Scientist: How does a nanobody grip a surface where hydrophobic side chains lie among acidic groups and exposed loop backbone? That is the problem at this site on a cupin domain-containing protein from Eubacteriales.

The target sequence: MNYIYGKDLTSALDSEYRVYLCGNLKKPQDLKYIHDEKNEMGISHYRKFTADIPHLHTQALEYNYLISGSSKILILDTGEEFVFEEGSIFVIPPMTKYASKHLADTKILFFKSPGGNDKQLIEVDDKVSKWLSAW

The starting nanobody: QVQLVESGGGMVQPGGSLRLSCAASGFDFSDYFMSWVRRAPGKGPEWVSVISPNGNSTSYADSVEGRFTISRDNAKNTLYLQMNSLKPEDTALYYCARGVSIYVTVKGYWGQGTQVTVSS

The predicted pose of the binder on its target:
């Protein structure tokens, strides 16, 4: 039986922008997490407006559940923009080049299968960089 | 016109620290990702770190993660690289660049560089 009590998770998220719940982390995390060699799960809490560095995952399906707040996703190859709010679920397939930004006070539960670091950063032009500079 | 001017390089002993600065002008600094790239003697350019426009997202090359810290002050239009626990392998000409700049190209905007030398 492996578990994380909610009060311990809430406490960790008060001081960390990202807390892993499951995975096989290379770096230590103060909150004890559930070891999982195949998958990775965590919560991101964006206290301030945050633009992620554009990237793709070479192998992982990335599931995202918006616990609260709002996120914008830009698919770089198609130019398609999505706006997701609280309660939304979306899945980013592998080899999908995307840019994302999150309003202040956004929380996302993410799940990646497989886990581990398969992230490749993507260079973007000035138009996308400017899109990422503000909501 | 876009200008990027790096400073703060110098000679240090292994284990030492340096703080690099990059003064930016000619564009809306707070609208852009900014990167550090380095070129060691006889080697091609190597991406070091990148920071998002408002500073809330960063990423580092594996070789420097845990030792280097990228930051920015948008009020001063200045990019920084705090380099701790320096190794001889960190000896290089360090450039700041506008954009994510994972692959240094001639089309990117980057400065003249500042030399960092780590030796006994």

Colleague: Every structure and binding effect here is computed, not measured. Numbering runs sequentially along each chain, without an antibody scheme. Each round is compared with the template, the best design so far.

Scientist: What do the binder changes F33I in CDR1 and P53L in CDR2 do?

Colleague: Computed binding drops sharply, so the template stays. Its F33 rests against target D52, I53, P54 and L132, and its P53 against target S133. The variant has no reliable pose, and the two effects cannot be separated.

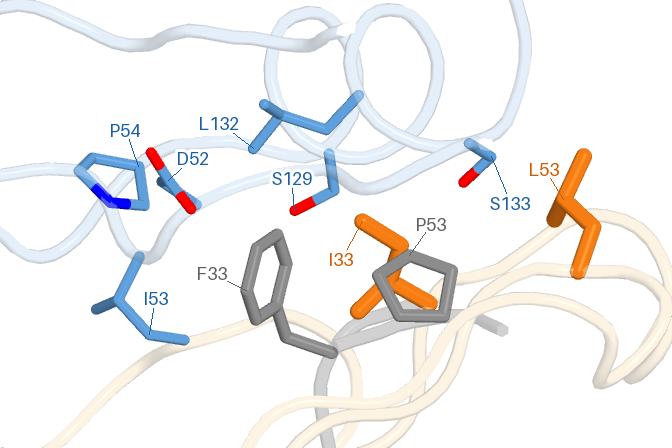
F33I and P53L near target I53, P54, L132 and S133, with old side chains gray, new ones orange and target residues blue. Only one of the repeated predictions is pictured each time, with dashes for its possible hydrogen bonds; the text goes by what most predictions agree on, which may be fewer bonds.

Scientist: And D31N in CDR1 with T58V in CDR2?

Colleague: The predicted effect is negative, and neither is kept. Binder D31 touches target K130 and hydrogen-bonds to S133, while binder T58 only grazes target I53. Losing a negative charge near lysine may matter, but the variant's placement is uncertain.

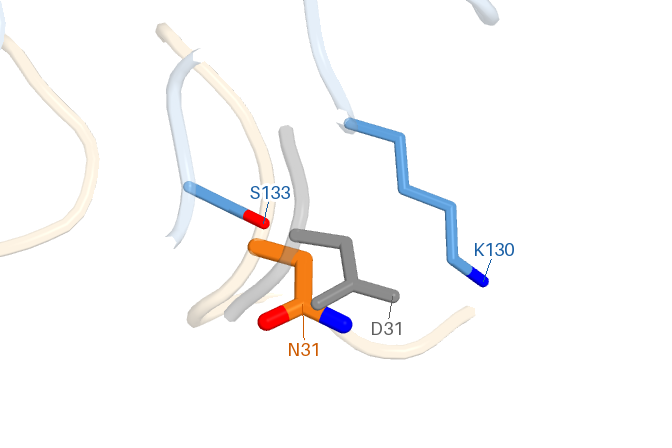
D31N beside target K130 and S133.

Scientist: What about R98K and S101L in CDR3?

Colleague: Computed binding goes up greatly, making this the template. Lysine preserves arginine's salt bridge to target D126. Where serine scarcely reaches target E123, leucine meets target L121, although binder D31 loses its packing against target S133. Added hydrophobic contact plausibly helps, but the gain belongs to the pair.

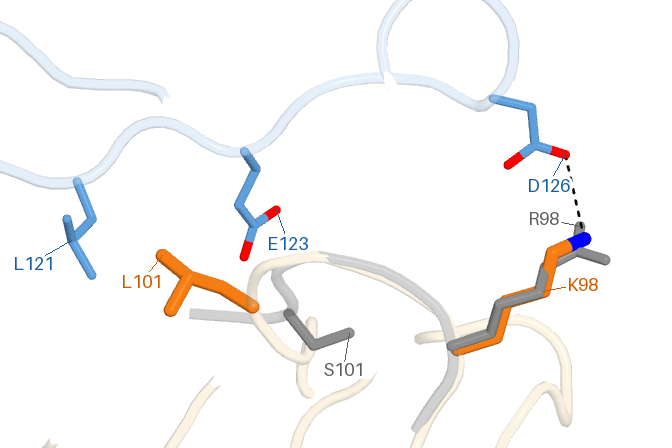
R98K and S101L with target L121, E123 and D126.

Scientist: How does F33S fare?

Colleague: Its predicted effect is strongly negative, so phenylalanine stays. No dependable pose emerges, but serine is presumably too small and polar to cover target I53, P54 and L132.

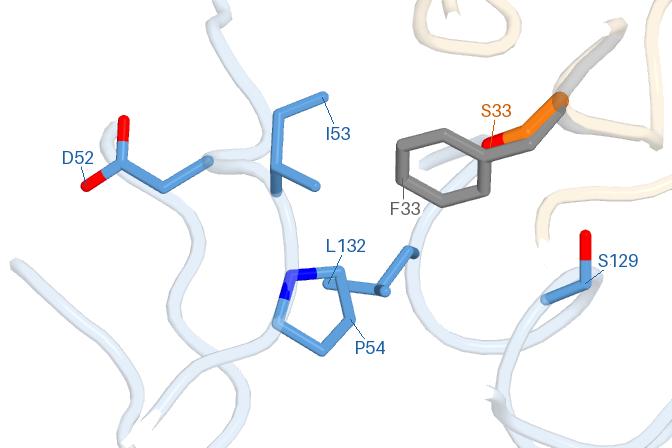
F33S laid onto the earlier design's pose, near target I53, P54 and L132.

Scientist: And F33H with K98N?

Colleague: Computed binding falls steeply, and both are discarded. Histidine offers the hydrophobic patch a smaller, more polar ring, and neutral asparagine cannot form a salt bridge with target D126. Either could hurt, though no trustworthy pose shows how.

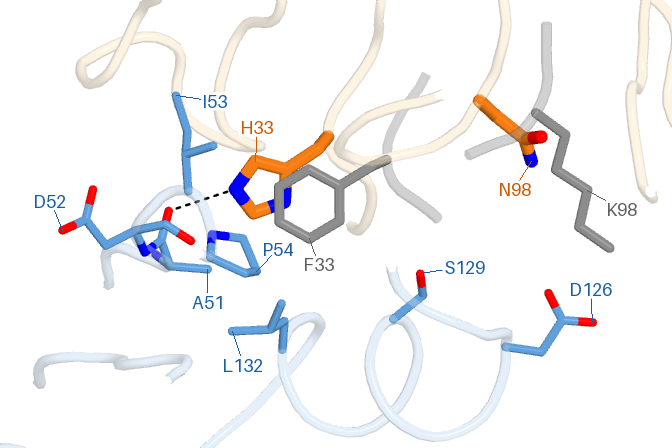
F33H and K98N near target I53, P54, D126 and L132.

Scientist: What happens with Y32M in CDR1?

Colleague: The predicted effect is large and positive, so M32 joins the template. Tyrosine contacts target D126 and S129. Methionine keeps only the former, and binder F33 now settles against target S129. A flexible, slimmer side chain may let the neighbouring ring seat better.

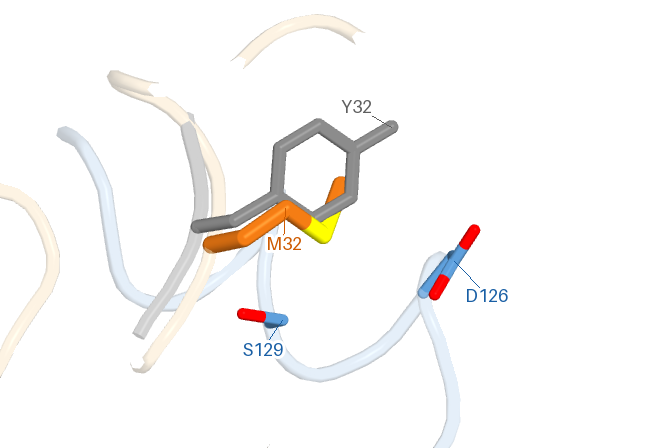
Y32M beside target D126 and S129.

Scientist: What about S57F in CDR2 with G99K in CDR3?

Colleague: Computed binding goes far down, leaving the template as it is. Binder S57 hydrogen-bonds to the backbone of target A51 and touches I53, while binder G99 just brushes target E123. Larger residues might crowd either spot, but the variant cannot be placed reliably.

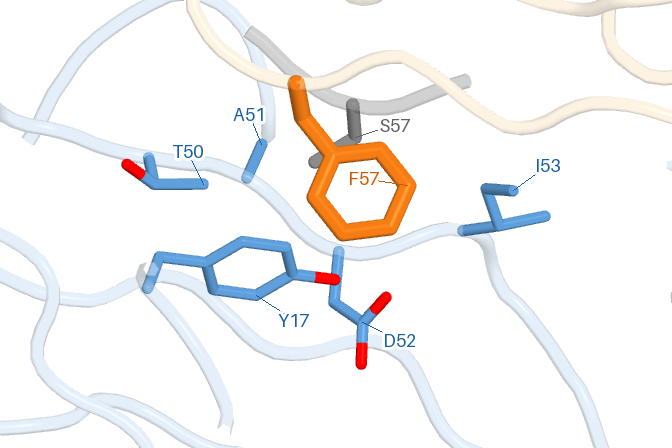
S57F near target T50, A51, D52 and I53.

Scientist: And M32K?

Colleague: Computed binding goes down, so methionine remains. Lysine still lies against target D126, but no salt bridge appears, and binder F33 loses its backbone hydrogen bond to target S129. Opposite charges do not necessarily pair just because they are close.

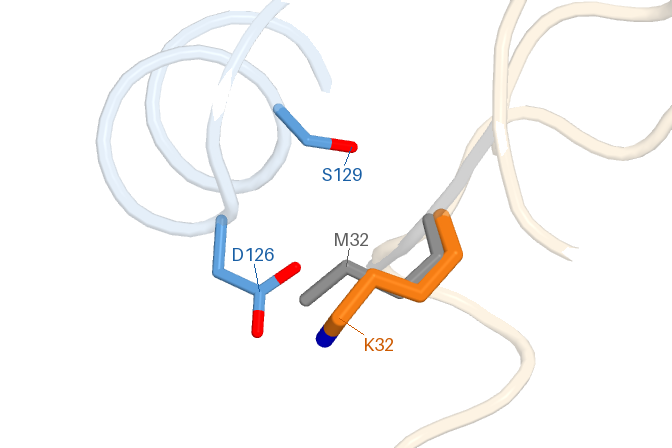
M32K beside target D126 and S129.

Scientist: What does S57D do?

Colleague: It has a negative predicted effect and is dropped. Aspartate trades serine's hydrogen bond to the backbone of target A51 for one to that of I53. It also brings its charge close to target D52, so repulsion is a likely cost.

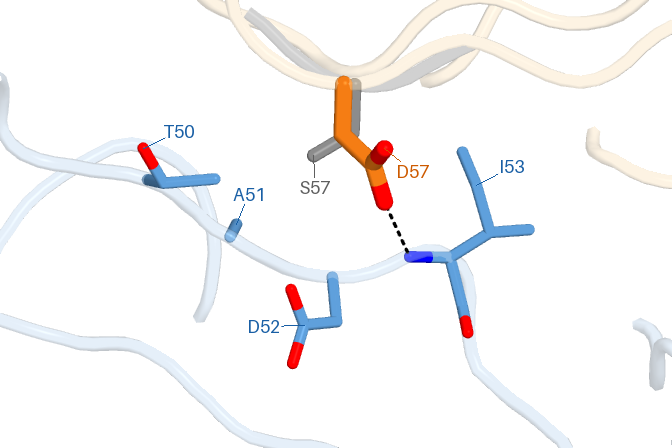
S57D near target A51, D52 and I53.

Scientist: How about M32Y with V100G in CDR3?

Colleague: This round lowers computed binding greatly, and neither change is kept. Binder V100 contacts target I122 and E123, with a backbone hydrogen bond to the latter, whereas glycine merely skims target V124. Hydrogen bonds from binder D31 to target S133 and binder L101 to target E123 also vanish. Tyrosine touches target S129 again, but restoring it undoes a large gain, so glycine's share is unclear.

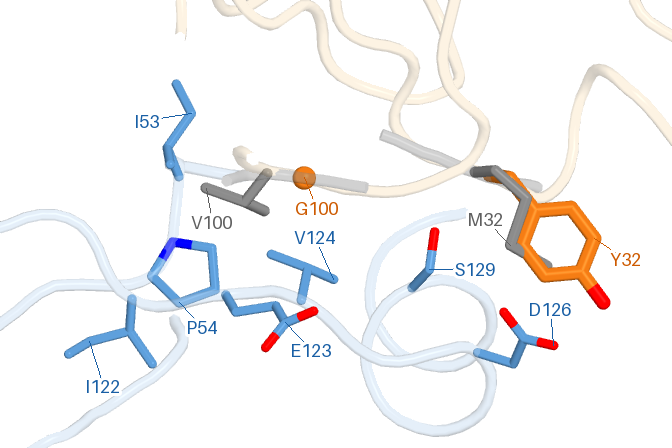
M32Y and V100G near target I122, E123, V124, D126 and S129.

Scientist: And M32H with K98A?

Colleague: The predicted effect is heavily negative, and the template holds. Both original residues contact target D126, and alanine cannot maintain the salt bridge. That may contribute, but with paired changes and no credible pose, the cause stays open.

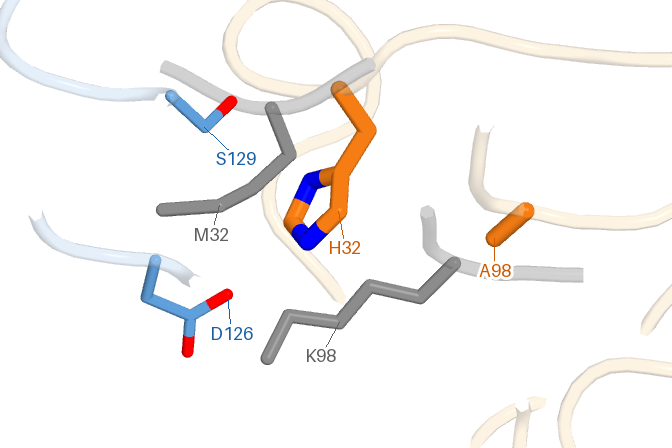
M32H and K98A beside target D126 and S129.

Scientist: What comes of D31N with N54G in CDR2?

Colleague: A large fall in computed binding, so neither carries forward. Binder N31 keeps the hydrogen bonds to target S129 and S133 but loses contact with K130. Glycine gives up binder N54's hydrogen bond to the backbone of target F49. Both losses may count, despite added packing between binder E65 and target K27.

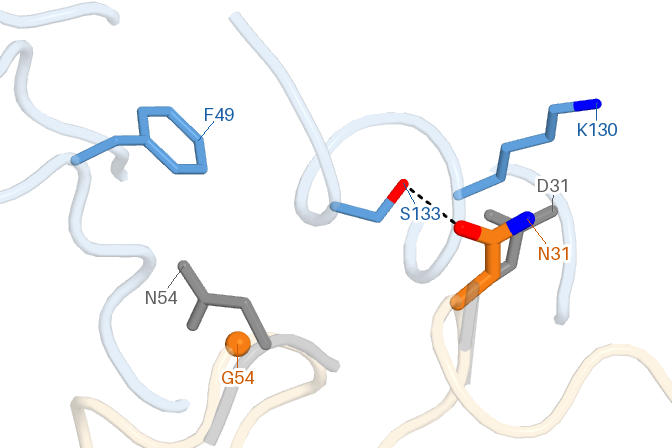
D31N and N54G with target F49, K130 and S133.

Scientist: And D31E?

Colleague: Computed binding is about level, and the template keeps D31. Glutamate retains the backbone hydrogen bond to target S129 and the contact with K130, while touching S133 without a hydrogen bond. That particular bond therefore seems replaceable.

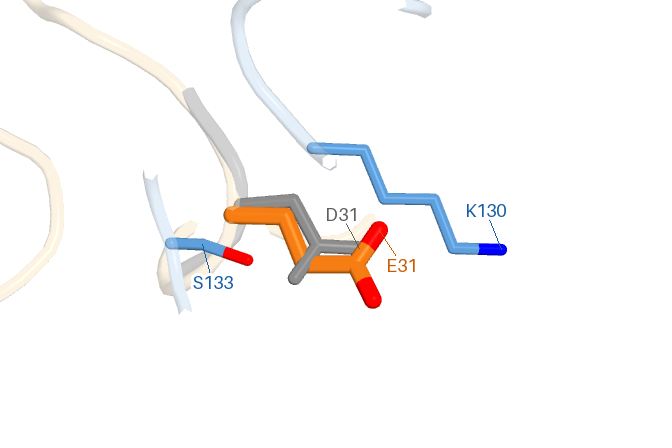
D31E beside target K130 and S133.

Scientist: What about I102G and T105G in CDR3?

Colleague: Computed binding goes up, and both enter the template. Binder I102 hardly meets target E123, whereas glycine there makes a backbone hydrogen bond to it. Binder position 105 has no stable target contact before or after. Extra flexibility may let the loop approach, though neither change is tested alone.

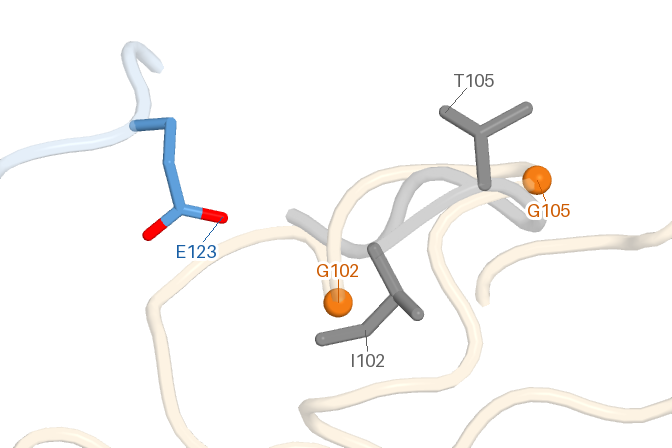
I102G and T105G with target E123.

Scientist: And F33Y with Y103K in CDR3?

Colleague: The predicted effect is roughly neutral, so the template stands. At binder position 33, tyrosine still covers target I53, P54 and L132 and adds a hydrogen bond to the backbone of D52. At 103, lysine lies against target E123, as the ring does in the template. Both may be tolerated, or their effects may cancel.

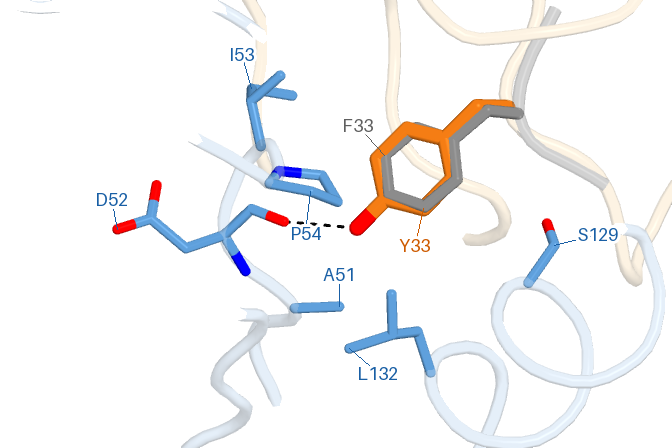
F33Y near target D52, I53, P54 and L132.

Scientist: Which design comes out best overall?

Colleague: The one carrying Y32M, R98K, S101L, I102G and T105G. Its computed binding is far above the start's, and its interface is predicted with confidence.

Its sequence: QVQLVESGGGMVQPGGSLRLSCAASGFDFSDMFMSWVRRAPGKGPEWVSVISPNGNSTSYADSVEGRFTISRDNAKNTLYLQMNSLKPEDTALYYCAKGVLGYVGVKGYWGQGTQVTVSS

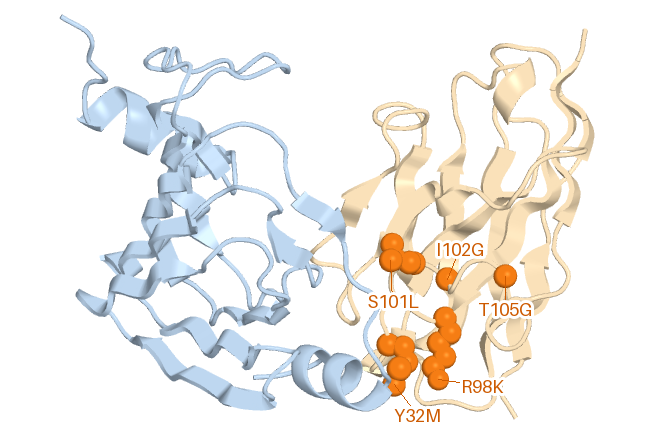
The whole final complex, with the target pale blue, the binder pale orange and side chains that differ from the start as orange spheres.

Scientist: So what does this target want from a binder?

Colleague: The predictions favor a large aromatic ring at binder position 33, covering target I53, P54 and L132. Beside target D126, they favor methionine at binder position 32 over tyrosine or lysine, and the best design has a salt-bridging lysine at 98. Either acidic residue suits binder position 31, near target K130.

In CDR2, the binder's small polar N54, N56 and S57 hydrogen-bond to the target backbone at F49 and A51. In CDR3, hydrophobic V100 and L101, followed by flexible G102, line the target stretch from L121 to E123 and make backbone hydrogen bonds to E123.

The predictions argue against serine at binder position 33 and aspartate at 57. From paired changes alone, they also counsel caution about removing the charge at 31 or 98, adding bulk at 57 or 99, and placing glycine at 54 or 100.